Stepwise mutation of a minibinder against a Chiangmaivirus cupin protein

The target was the cupin type-2 domain-containing protein of Chiangmaivirus, possibly a single domain of it.

Target sequence: MTMVLKDITLDDLHLDELLFHPYPYEQQMVKYITMDGRQMTPSNAEEVLKVKMFGTIKIEGMEKISKKVFDALKQFSHDGPVTCHVFIAAENAPSFPDHTDPDGVLIYVVDGVKNMFVDGKFITLNAGQSVFIPPGTPHRAVNYSASVMMSVGFEKFIVEKL

Starting binder sequence: REMSFEEKAAVALYLFAATRVRDRKIAREIKKIAEKPLKDKEENEISDEEMGKKLLKKVLKFLAKNGLKDLLEEFKKFLKKHGLLGDDDFDFR

The predicted pose of the binder on its target:
């Protein structure tokens, strides 16, 4: 099976219902990326505004709050949690520095254009396009223009009782 | 608890710029407008609500002045959807 997503639209994410409601901030589902590439967890929308309005916002756990996202993730045969984060990036917004993930990640662009370095190679993803980033592969986003993307993580169950 | 007008205005501008504005030059101009009112707030001691209204008004005027009619109407509709603009132009709630 090819690792792709399709048919998820911007409207399917309900971004305005989520970001105009205080609950996602109170539940610590909303993060923002600072100019130096760090992730911060705001308590409310005001804290996000204090870090320059047009940065990058991350919404964690979309599969927990969107049935359409949850159902779309069921297509993947994976022995572990399949999670989805949404990144909303304004033009020229900061992003995480070059990094690796221990889990595989499928990037799907919902809206706009996302530029990335993946394993040293520059790529461009238009809306509707996906790329799978294997575990341990260096990558980072570059926000030349505004975009909304889904980051689907193929995670492992954590056993806690040691 | 409910979001303040300033919080809603900032979210509205952010989402509008991130999801509806494709032209990079226009996006940069909106960004400049949005950042300038934050500095004015610190210097002029106006309320958060007044700053939020001033912010939205400046963006609406920018879109109108530059003949960006489709974006102007989309932004007005977006603001009305979220209770930030009344039935009349510039009637902020």
């Amino acid at each position: 099976m090819t690792m792709v997503l399709k048919d998820i639209t911007l409207d399917d994410l309900h971004l305005d219902e989520l970001l105009f409601h205080p609950y996602p901030y109170e539940q610590q589902m909303v993060k923002y990326i600072t100019m130096d590439g760090r992730q911060m967890t705001p308590s409310n929308a005001e804290e996000v505004l204090k870090v320059k309005m047009f940065g990058t916002i991350k919404i964690e756990g979309m599969e927990k709050i969107s049935k359409k996202v949850f159902d779309a993730l069921k297509q993947f045969s994976h022995d572990g949690p399949v999670t989805c984060h949404v990144f909303i990036a304004a033009e020229n917004a900061p992003s995480f520095p070059d990094h690796t993930d221990p889990d595989g990640v499928l990037i799907y662009v919902v809206d706009g254009v996302k530029n990335m370095f993946v394993d040293g190679k520059f790529i461009t993803l238009n809306a509707g396009q996906s790329v799978f980033i294997p575990p341990g592969t260096p990558h980072r986003a570059v926000n030349y223009s505004a975009s909304v993307m889904m980051s689907v993580g193929f995670e492992k169950f954590i056993v806690e009782k040691l | 608890r409910e979001m303040s007008f300033e919080e809603k205005a900032a979210v509205a501008l952010y989402l509008f710029a991130a999801t509806r504005v494709r032209d990079r030059k226009i996006a940069r101009e909106i960004k400049k407008i949005a950042e300038k009112p934050l500095k004015d707030k610190e210097e002029n001691e106006i309320s958060d609500e007044e700053m939020g209204k001033k912010l939205l008004k400046k963006v609406l005027k920018f879109l109108a002045k530059n003949g960006l009619k489709d974006l102007l109407e989309e932004f007005k509709k977006f603001l009305k959807k979220h209770g930030l603009l009344g039935d009349d132009d510039f009637d902020f709630r």

All structures and binding effects below, however plausible, were computed rather than measured.

Step 1. Arg24Lys, in binder helix 2, was predicted to bind worse than the starting design, which remained the current lead. Lysine still packed against target Glu91 and hydrogen-bonded to the Tyr144 backbone, and it also reached Ser145. It lost the salt bridge to Glu91, however, suggesting that arginine's longer, broader charged group suited this site better.

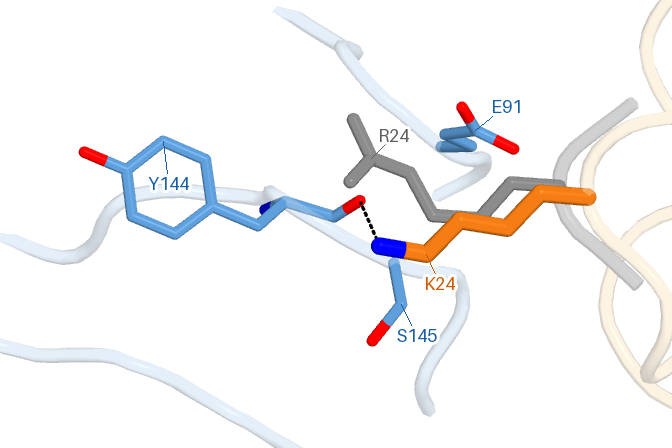
Arg24Lys beside target Glu91, Tyr144 and Ser145, with the old side chain in gray, the new one in orange and target residues in blue. In every panel, a dashed line is a polar contact in that particular model; the text follows the consensus of the predictions, so the two can differ.

Step 2. Arg1Asp, Tyr14Asp and Ala17Lys together were predicted to be severely damaging and were discarded. No reliable bound arrangement emerged. In helix 1, Tyr14 had lain against target Met53, Phe54, Gly55, Ile57 and Ile88, hydrogen-bonding to the backbone of the last three, while Ala17 had touched Phe54. Charges on this largely nonpolar surface were probably costly. Arg1 had only grazed the target.

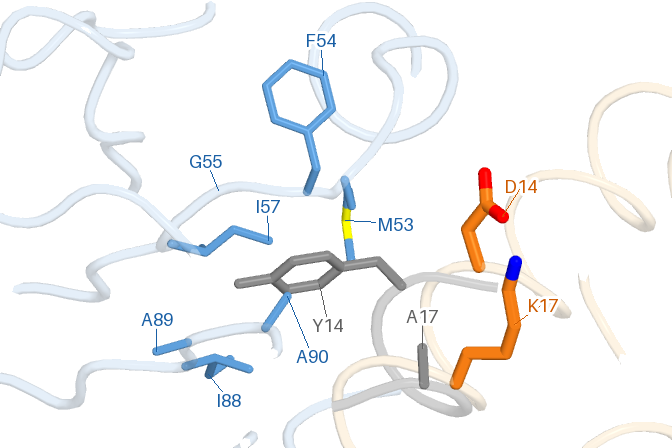
Tyr14Asp and Ala17Lys with target Met53, Phe54, Gly55, Ile57 and Ile88 to Ala90.

Step 3. With Ala17Met, predicted affinity was much higher, and the variant became the current lead. Like alanine, methionine packed against target Phe54, but its long, flexible side chain probably covered more of the ring. Binder Lys31 also gained a salt bridge and a backbone hydrogen bond to target Glu91, so part of the benefit may have been indirect.

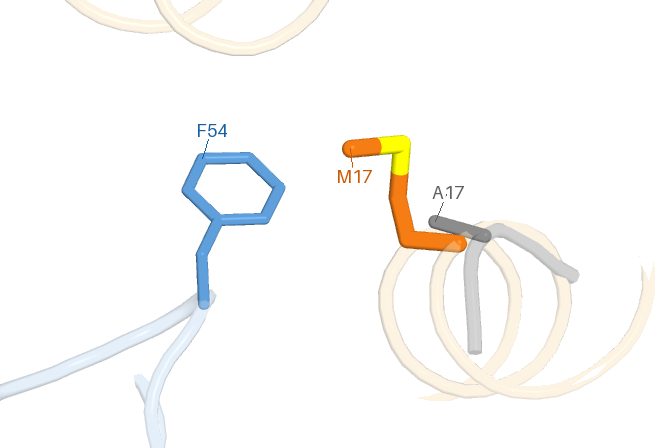
Ala17Met next to target Phe54.

Step 4. The combination of Met3Leu, Ala10Ile and Lys31Val was predicted to bind far worse and was dropped. Leu3, in the N-terminal loop, traded target His21 for Pro22 and Tyr25, and Ile10 in helix 1 added Glu46 to its contact with Leu49. Val31 in helix 2 still touched target Phe54 but could form neither bond to Glu91. That loss was a plausible cause, although it was not isolated.

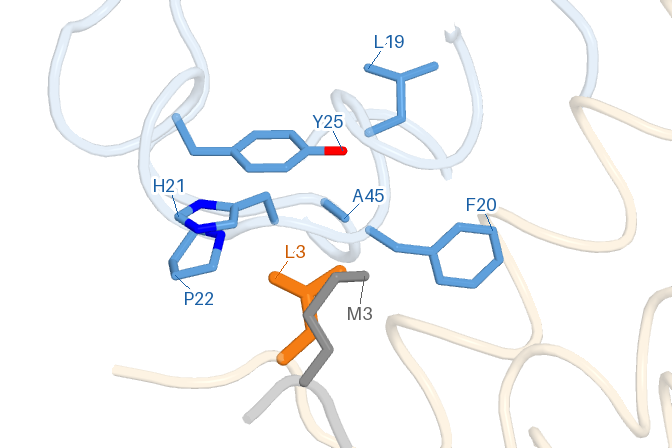
Met3Leu with target Leu19 to Pro22, Tyr25 and Ala45.

Step 5. Arg24Glu, Ala27Leu and Phe78Leu gave a much lower predicted affinity and were not kept. Glu24 set a negative charge beside target Glu91, giving up the salt bridge and the hydrogen bond to Tyr144. Leu27 made less contact with Glu91 than alanine had, and the bridge from binder Lys31 disappeared too. Leu78 largely withdrew from target Asp16 and Phe20. Repulsion at Glu91 seemed the likeliest problem.

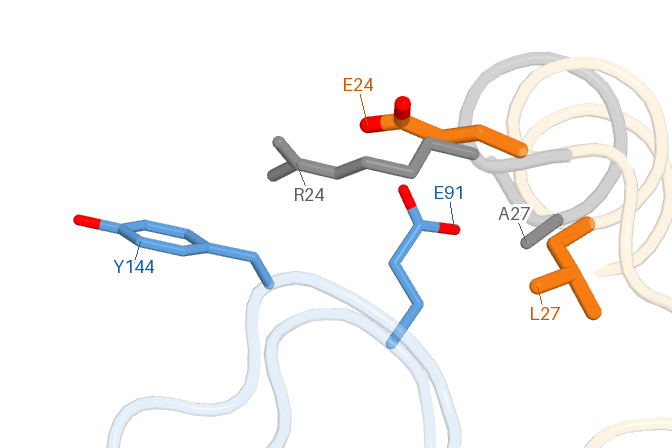
Arg24Glu and Ala27Leu near target Glu91 and Tyr144.

Step 6. Phe78Leu alone, in helix 4, was predicted to be tolerated with essentially no change, and the current lead stood. Packing against target Asp16 and Phe20 all but vanished, and binder His82 lost its hydrogen bond to Asp16. The ring therefore appeared dispensable, which pointed to the helix 2 mutations as the trouble in step 5.

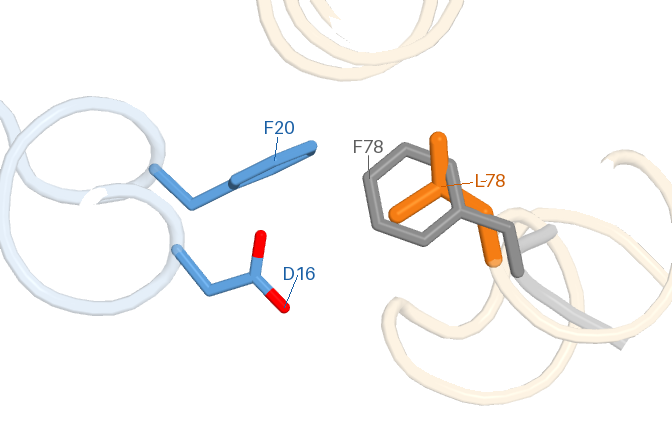
Phe78Leu beside target Asp16 and Phe20.

Step 7. Ala18Tyr, Leu38Phe and Lys41Tyr were jointly predicted to be highly damaging and were rejected. Tyr18 in helix 1 packed against target Phe54, Ile88 and Ala90, which alanine had at most brushed. In helix 2, Phe38 extended from target Met53 to Leu49 and Lys50, and Tyr41 replaced a like-charge approach to Lys50 with packing. These gains did not explain the result. However, Tyr18 hydrogen-bonded to the target Gly55 backbone while binder Tyr14 lost that bond and its Phe54 contact, so the two rings may have competed for space.

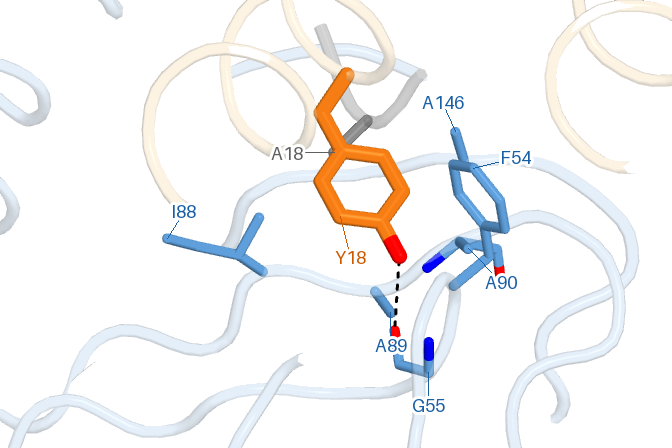
Ala18Tyr among target Phe54, Gly55, Ile88 to Ala90 and Ala146.

Step 8. Arg1Ser with Met3Ile was predicted to bind worse, and neither was retained. Ser1 gave up a salt bridge to target Glu26 and most of its contact with Pro22. Ile3 kept target Phe20, added a backbone-to-backbone hydrogen bond with it, and exchanged His21 for Pro22 and Ala45. The lost charge pair may have outweighed these gains.

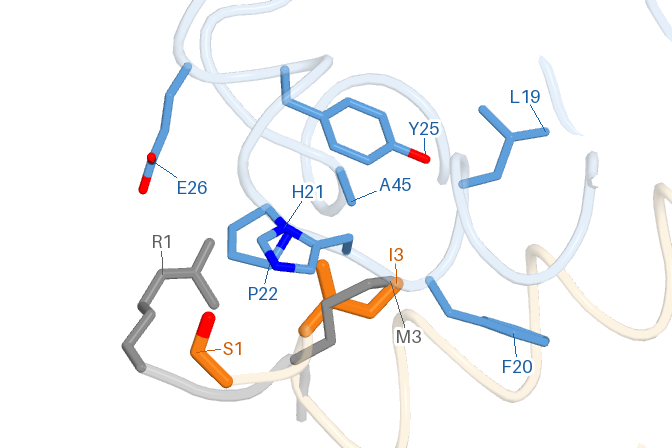
Met3Ile and Arg1Ser with target Leu19 to Pro22, Tyr25, Glu26 and Ala45.

Step 9. Predicted affinity was lower for Arg22Asn, so arginine stayed. From the loop after helix 1, Arg22 had formed a salt bridge with target Asp111, whereas the shorter, neutral asparagine made no lasting contact. Binder Tyr14 also lost its hydrogen bond to the target Ile57 backbone. The loop apparently benefited from a long, positive side chain.

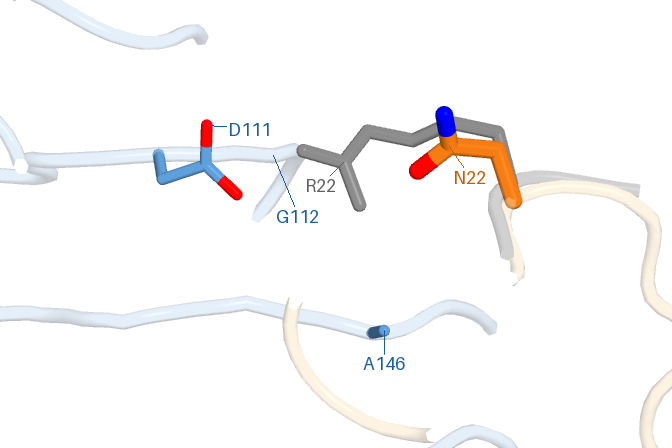
Arg22Asn near target Asp111, Gly112 and Ala146.

Step 10. Lys31Tyr was predicted to bind much worse and was set aside. Tyrosine packed against target Met53 as well as Phe54, but the salt bridge and backbone hydrogen bond to Glu91 were gone. As with valine in step 4, nonpolar contact seemed a poor substitute for the positive charge.

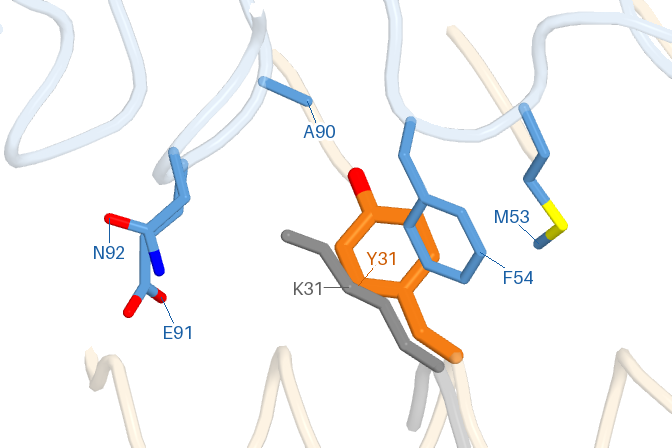
Lys31Tyr with target Met53, Phe54 and Ala90 to Asn92.

Step 11. Ala12Thr, Tyr14Ala and His82Ile together were predicted to be strongly damaging and were not adopted. Ala14 lost all three hydrogen bonds to the target backbone and scarcely reached Ile57. Thr12 in helix 1 loosened from target Phe20, while Ile82 in helix 4 kept Phe20 but lost its packing and hydrogen bond with Asp16. Position 14 gave up the most, though its share of the effect was unresolved.

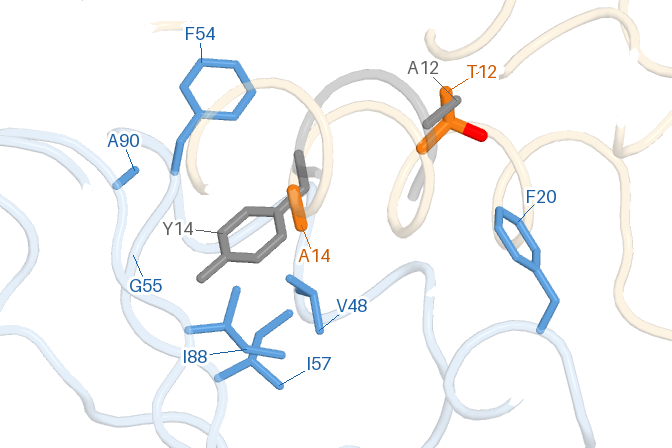
Tyr14Ala and Ala12Thr with target residues including Phe20, Phe54, Gly55, Ile57 and Ile88.

Step 12. For Tyr14Asp, Leu15Ser and Lys81Val, predicted affinity was far lower, and the current lead was unchanged. As in step 2, which also included Asp14, the binder could not be placed with confidence. Aspartate cannot normally donate hydrogen bonds to backbone carbonyls and is costly to bury. The other mutations removed the leucine that had packed against target Leu15, Leu19 and Phe20 and the lysine that had paired with target Asp16, so all three may have contributed.

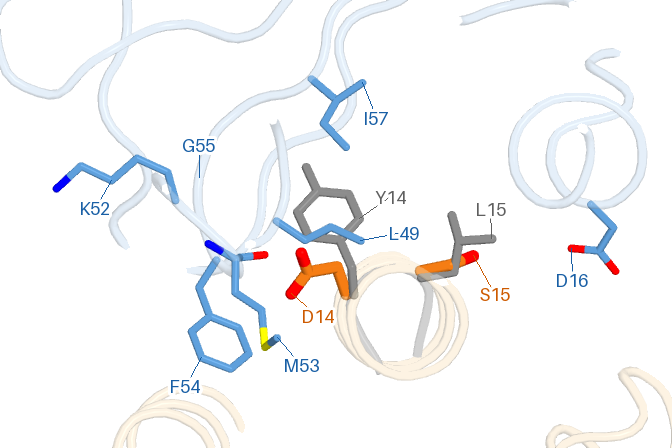
Tyr14Asp and Leu15Ser, laid onto the earlier design's pose, with target Asp16, Leu49, Lys52 to Gly55 and Ile57.

Step 13. Tyr14Asn with Lys31Arg was predicted to bind better and became the current lead. Asn14 hydrogen-bonded to the backbone of target Lys52, Met53 and Gly55 and packed against Met53 and Ile57. Arg31 preserved the contact with target Phe54 and both bonds to Glu91, and binder Glu7 gained a salt bridge to target Lys52. Neither mutation could be credited alone, but position 14 seemed to need a neutral hydrogen-bond donor more than a ring.

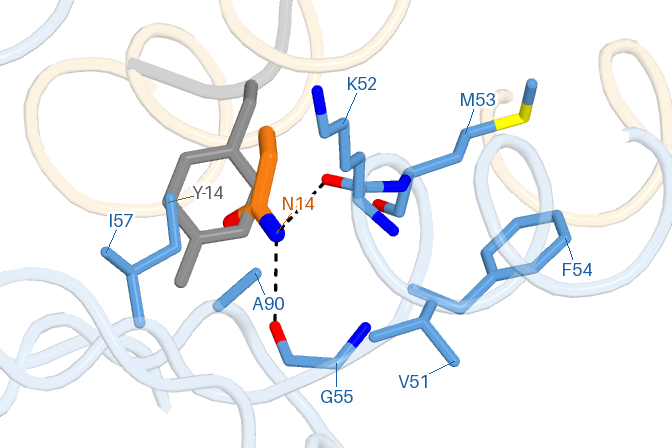
Tyr14Asn with target Val51 to Gly55, Ile57 and Ala90.

Step 14. Val21Thr, in the loop after helix 1, was predicted to be damaging, and valine was kept. Both side chains only skimmed target Ala146, so the contacts offered no explanation.

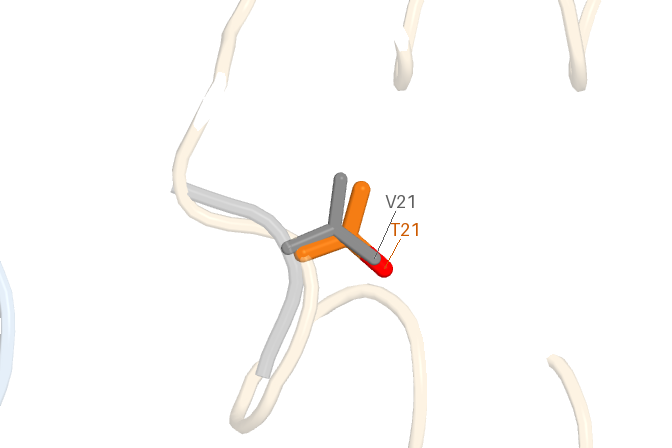
Val21Thr, with no target residue close enough to be drawn.

Step 15. Lys41Leu, Asp48Tyr and Phe78Lys were predicted to be advantageous as a set and were carried forward. In helix 3, Asp48 had hardly touched target Leu49, whereas Tyr48 packed against Ala45, Glu46 and Leu49 and hydrogen-bonded to Glu46. Lys78 replaced packing on target Asp16 with a salt bridge, taking over that pairing from binder Lys81. Leu41 made only slight contact with target Leu49. The new interactions at 48 and 78 offered a plausible, unseparated explanation.

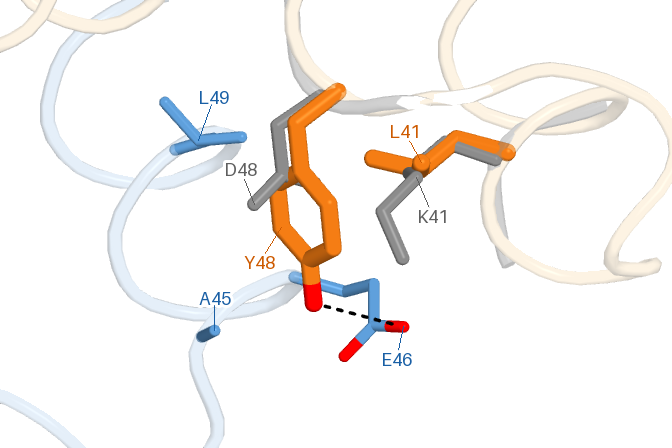
Asp48Tyr and Lys41Leu beside target Ala45, Glu46 and Leu49.

The best design overall came from step 15 and carried Tyr14Asn, Ala17Met, Lys31Arg, Lys41Leu, Asp48Tyr and Phe78Lys. It was predicted to bind far better than the starting design, with a confidently modelled interface.

Final binder sequence: REMSFEEKAAVALNLFMATRVRDRKIAREIRKIAEKPLKDLEENEISYEEMGKKLLKKVLKFLAKNGLKDLLEEFKKKLKKHGLLGDDDFDFR

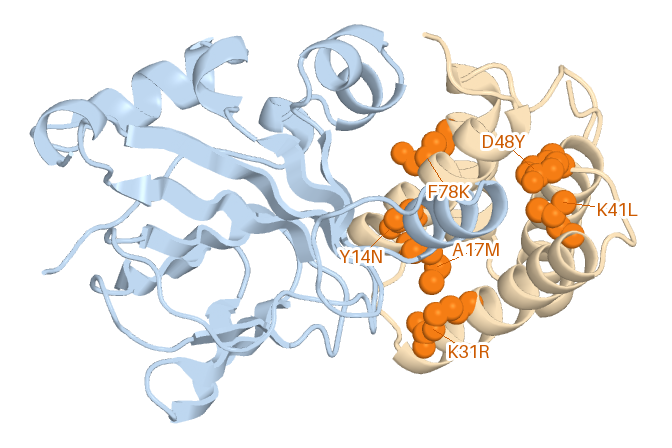
The whole final complex, with the target in pale blue, the binder in pale orange and side chains that differ from the start as orange spheres.

Overall, the predictions favored a binder that covered the target's nonpolar surface with helix 1 and met the surrounding acidic residues with positive charges. Binder position 14 was best served by a neutral donor, asparagine or tyrosine, able to bond to the target backbone around Gly55. Methionine at 17 gave the clearest single gain, although its Phe54 contact was not evident in the final model. Binder Met3, Val11, Leu15 and His82 lay against the target stretch from Leu15 to Phe20. The favored charges were arginine at binder position 22 for target Asp111, and arginine at 24 with arginine or lysine at 31 for Glu91. Tyr48 against target Glu46 and Leu49, and Lys78 against Asp16, were supported only as part of a set.

The predictions argued against lysine at binder position 24, asparagine at 22, threonine at 21 and uncharged residues at 31. From combined mutations alone, they also disfavored aspartate or alanine at 14, an acid facing target Glu91, and several added aromatic rings at once, even when these made more contacts.